Nanobody variants against a Niveibacterium RNA recognition motif protein

The target was an RNA recognition motif domain-containing protein from Niveibacterium.

Target sequence, possibly a single domain: MSLWIANINPEATDDDIRELVRKYCGIEVPEIRREPGDGTRPAAQLIFPDVNNTVLQEFQKRLHGMFWKERTISVQIM

Starting nanobody, numbered sequentially along the chain: QVQLQESGGGLVQAGGSLRLSCAASGRTSSIVGMGWFRQAPGKEREFVATVNLIIDLTVYADFVKGRFTLSRDNAKNMVYLQMNSLKPEDTAVYYCGALGPTPRSGRRGLYDYWGQGTQVTVSS

All structures and binding effects described here came from computational prediction, not laboratory measurement.

1. There was reason to expect that L110R would make binding much weaker than in the starting design, the first template. L110, in the nanobody's CDR3 loop, had only grazed target E28. Arginine might seem a natural partner for that acidic residue, but the variant could not be placed reliably on the target, and so faint a contact did not explain why.

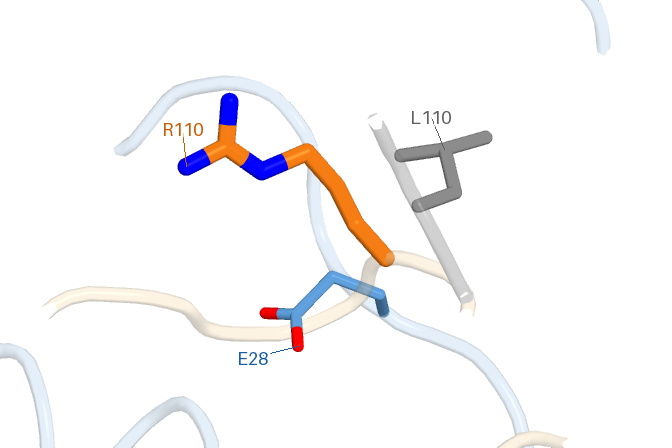
L110R near target E28, with the old side chain gray, the new one orange and target residues blue. Here and below, any dashes link polar atoms that lie close in one sampled model; the description keeps to bonds found in a majority of the models.

2. Basically, L99A pushed predicted binding far downward. L99, also in CDR3, had rested against target R22, I27 and E28, where a helix gives way to a loop. The alanine variant had no dependable pose, perhaps because a methyl group could not fill the space that leucine had occupied.

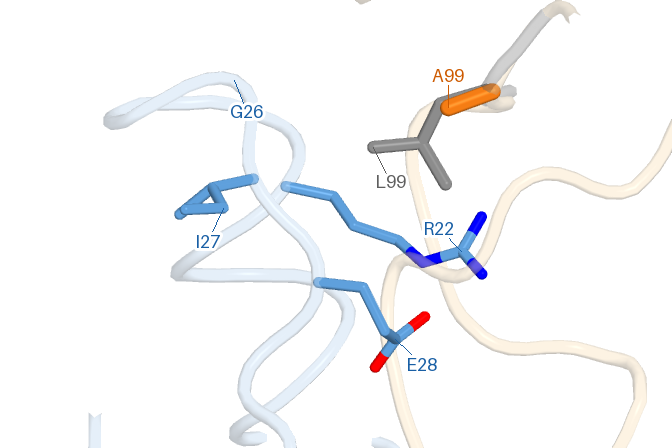
L99A with target R22, G26, I27 and E28.

3. Binding was modelled for L57A with P101S, and the pair hurt it. L57 in CDR2 had leaned on target V55, while P101 in CDR3 had brushed target E19 and R22. The new complex was uncertain. A smaller greasy contact or a floppier loop could have been responsible, but the swaps were not tested apart.

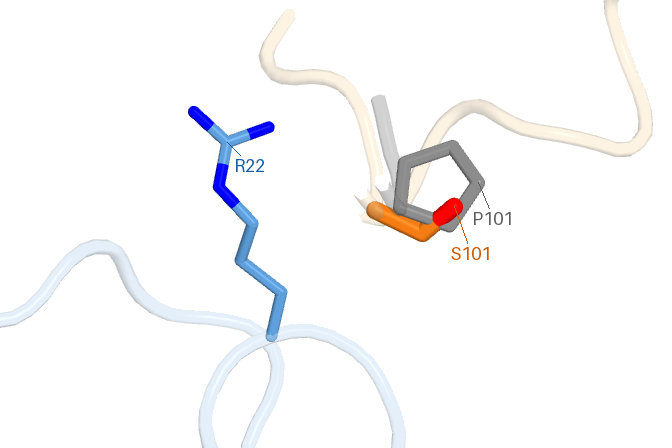
P101S beside target R22.

4. Applied to the template, T102I was predicted to disfavor binding strongly. T102 in CDR3 had made a backbone hydrogen bond to target R22, and the variant's placement was unreliable. Isoleucine has the same backbone groups, so its extra bulk or missing hydroxyl may have been the trouble beside this charged helix.

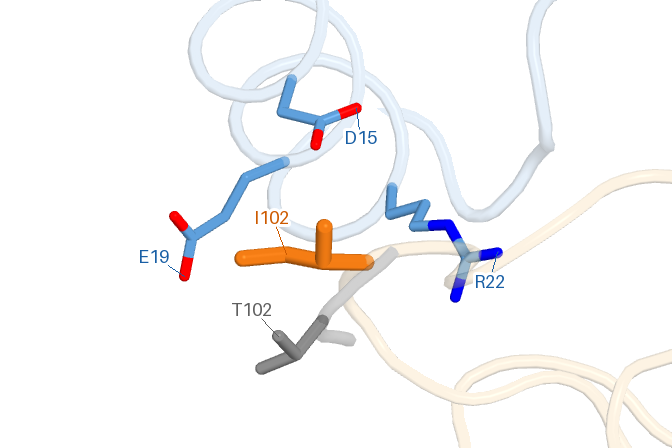
T102I with target D15, E19 and R22.

5. For L99F with G100I, the predicted call was far worse. Nanobody L99 had fitted against target R22, I27 and E28, and the G100 backbone had hydrogen-bonded to R22. No convincing pose emerged. Enlarging two neighbors at once may have crowded this stretch of CDR3.

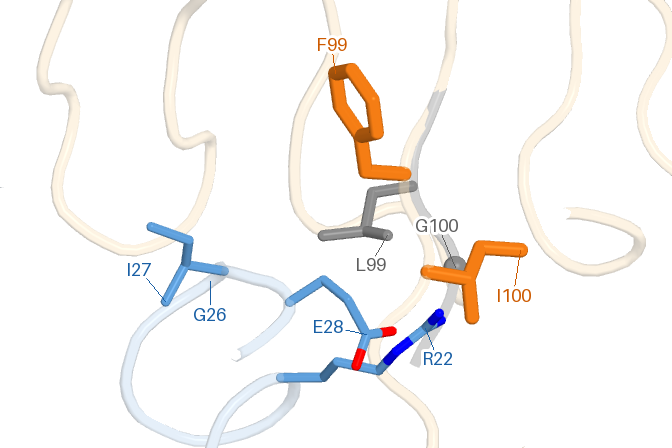
L99F and G100I with target R22, G26, I27 and E28.

6. The predicted affinity of I55L with P103R was badly compromised. I55 in CDR2 had touched target E58 and R62, while P103 in CDR3 had lain along the helix bearing target D15, R18, E19 and R22. The variant's position was unresolved. One swap moved a side-chain branch and the other put a long, positive residue near two target arginines, so either could have done the damage.

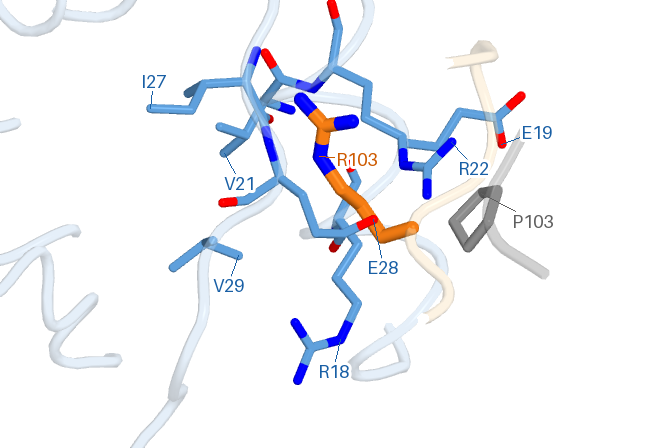
P103R with target R18, E19, R22 and their neighbors.

7. There was reason to expect that G100T with L110G would make binding stronger. T100 kept the backbone hydrogen bond to target R22, and G110 lightly touched R22 as well as E28. Elsewhere, nanobody I54 gained a backbone hydrogen bond to target R62, I55 reached target F59, and P101 settled against target K23, although P103 lost target R18. Threonine may have steadied the loop while glycine made room, but this variant could not apportion the credit. It became the template.

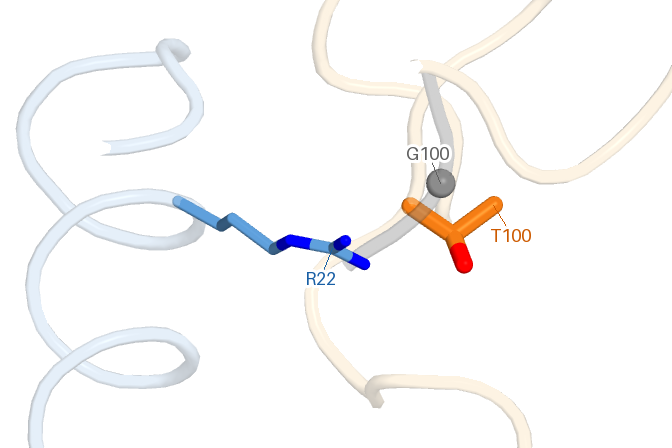
G100T beside target R22.

8. Basically, L57Y with D112S sent predicted binding sharply downward. Nanobody L57 now barely met target V55, whereas D112 in CDR3 formed a salt bridge with target R22. The variant lacked a trustworthy pose. Serine cannot supply that negative charge, which made it a plausible culprit, though the bulky tyrosine could not be excluded.

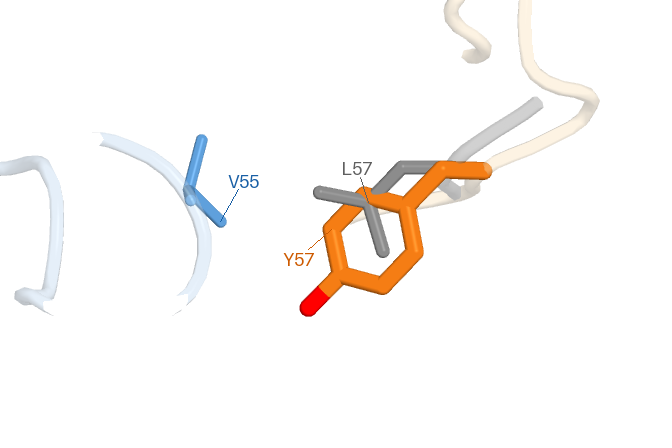
L57Y near target V55.

9. Binding was modelled for N52L, which hurt it greatly. N52 in CDR2 had hydrogen-bonded to the backbone of target C25 and G26 and nestled against G26. Leucine is similar in size but its side chain cannot make hydrogen bonds. That probably explained the uncertain complex, since backbone groups at the end of a helix need polar partners when buried.

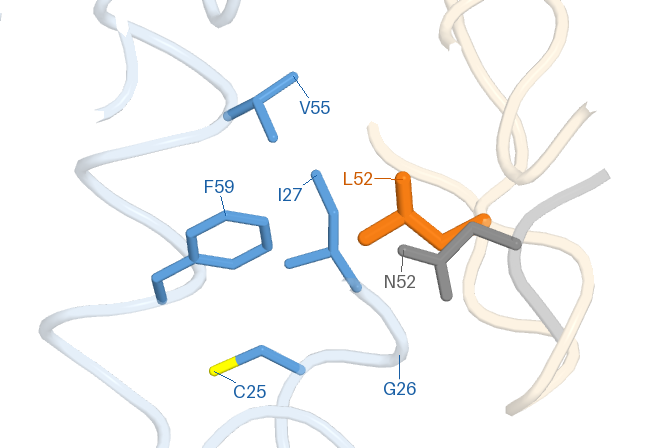
N52L with target C25, G26, I27, V55 and F59.

10. Applied to the template, L99D with T100P heavily disfavored binding in the prediction. Nanobody L99 had contacted target R22 and I27, and T100 had bonded to R22 through its backbone. No reliable arrangement replaced these contacts. Aspartate brought charge to a greasy contact and proline constrained the backbone, either of which could have upset the fit.

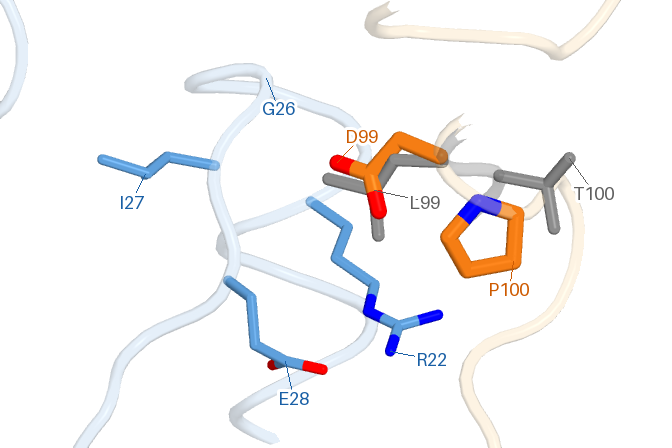
L99D and T100P with target R22, G26, I27 and E28.

11. The computed verdict on L99S was far worse. The nanobody's leucine had covered target R22 and I27, and with serine the pose became doubtful. Like alanine, this small residue probably left too much of that surface uncovered.

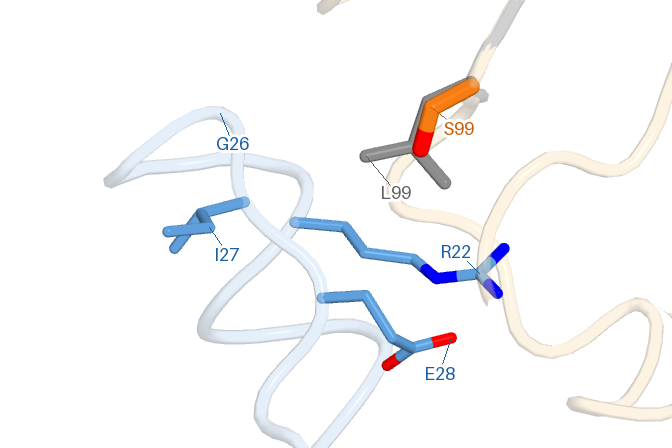
L99S with target R22, G26, I27 and E28.

12. Expected affinity for N52T with I54L was severely compromised. In CDR2, N52 had bonded to the target backbone at C25 and G26, while I54 had sat against target Y24, C25 and G26 and made a backbone hydrogen bond to R62. The variant could not be positioned with confidence. Both swaps look mild, but threonine has less reach and leucine branches differently, so this patch may demand a precise shape.

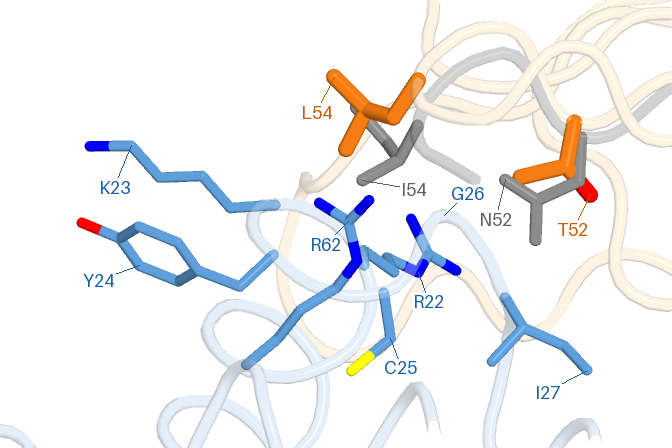
N52T and I54L with target Y24, C25, G26, R62 and their neighbors.

13. There was reason to expect that P101W with G109R would make binding much weaker. In CDR3, P101 had rested on target K23 and G109 had skimmed target E28. The resulting complex was ill-defined. Proline and glycine both help shape turns, so a large replacement for either might have distorted the loop.

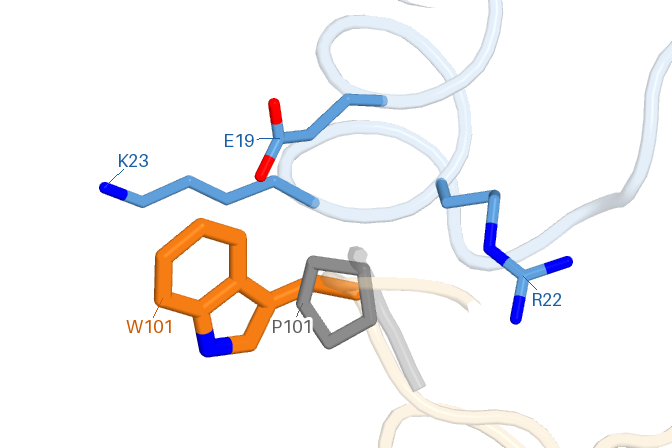
P101W with target E19, R22 and K23.

14. Basically, L99Q drove predicted binding far downward. Glutamine is long enough to approach leucine's partners, target R22 and I27, yet it gave no credible pose. Together with alanine and serine, it suggested that this nanobody position needed both bulk and a nonpolar surface.

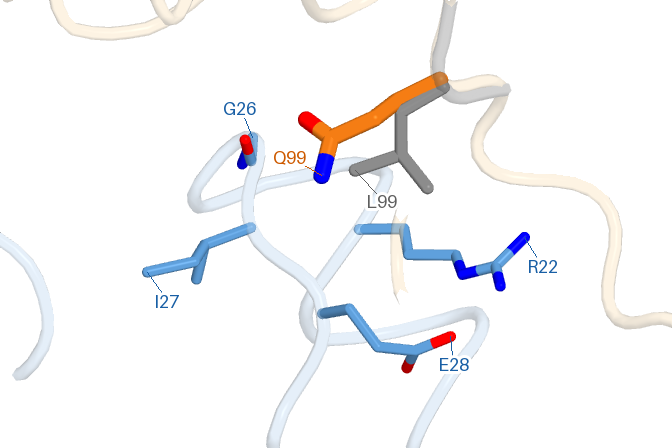
L99Q with target R22, G26, I27 and E28.

15. Binding was modelled for T100V, which did it great harm. Nanobody T100 had hydrogen-bonded to target R22 through its backbone, and the valine variant had no settled placement. Valine is nearly threonine's shape, with a methyl replacing the hydroxyl. Since glycine had also been tolerated, a greasy branch here may have been unwelcome, although the contacts showed no specific role for the hydroxyl.

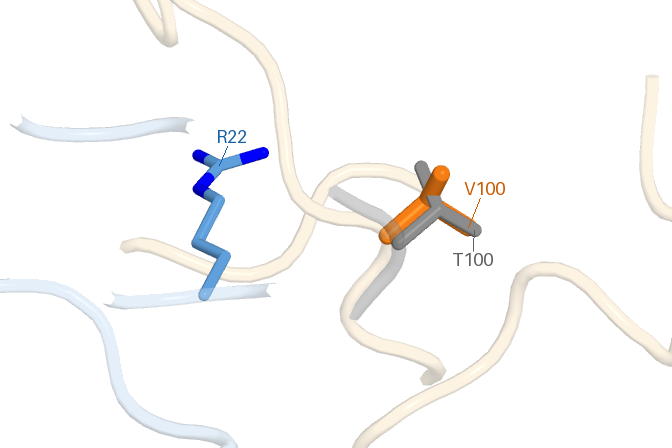
T100V beside target R22.

16. Applied to the template, I54V with L99E was computed to disfavor binding strongly. Nanobody I54 had engaged target Y24, C25, G26 and R62, and L99 had engaged target R22 and I27. The pose was again uncertain. Glutamate fitted the pattern of poor results with polar residues at 99, so little could be learned about the shorter valine.

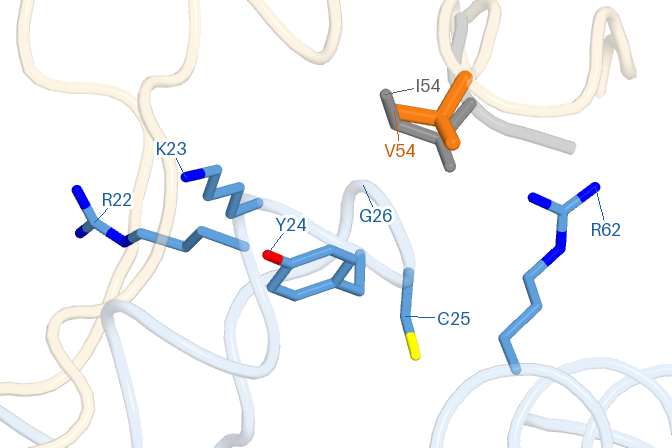
I54V with target Y24, C25, G26, R62 and their neighbors.

17. For G110R, the predicted call was far better, and the swap was kept. Nanobody G110 had lightly touched target R22 and E28. R110 only grazed E28, with no salt bridge, while L99 regained its contact with E28. These small changes did not account for so large a gain. The same arginine had fared badly in variant 1, which differed only in having glycine at 100, so its benefit appeared to depend on T100.

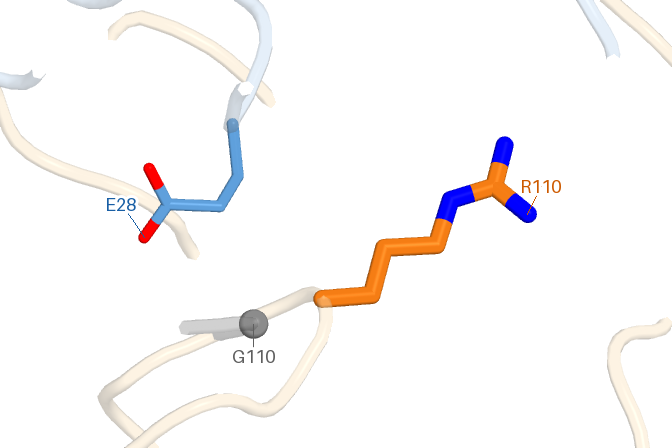
G110R near target E28.

Variant 17 was the best design overall. It differed from the start by G100T and L110R, had a confidently modelled interface, and was predicted to bind far better.

Final sequence: QVQLQESGGGLVQAGGSLRLSCAASGRTSSIVGMGWFRQAPGKEREFVATVNLIIDLTVYADFVKGRFTLSRDNAKNMVYLQMNSLKPEDTAVYYCGALTPTPRSGRRGRYDYWGQGTQVTVSS

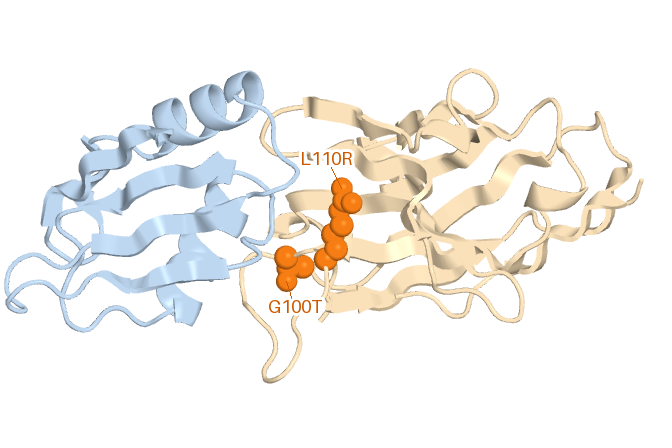
The final complex, with the target pale blue, the nanobody pale orange and side chains that differ from the start as orange spheres.

The predictions favored a binder that surrounded target R22 and gripped the adjoining helix end and loop. In CDR3, that meant backbone hydrogen bonds to R22 from threonines at 100 and 102, a salt bridge from D112, and nonpolar L99 against target R22, I27 and E28. Compact prolines at 101 and 103 lay along the same helix. In CDR2, polar N52 satisfied the target backbone at C25 and G26, while nonpolar I54 and I55 covered target Y24 to G26 and the helix carrying E58, F59 and R62. Support for keeping I54, I55, P101, P103 and D112 was less direct, because they were changed only in paired swaps.

The predictions argued against small or polar residues at nanobody position 99, and against greasy replacements for N52, T100 or T102. They favored arginine at 110 alongside T100 but not G100, so a swap rejected on one template may deserve another test after a nearby residue changes.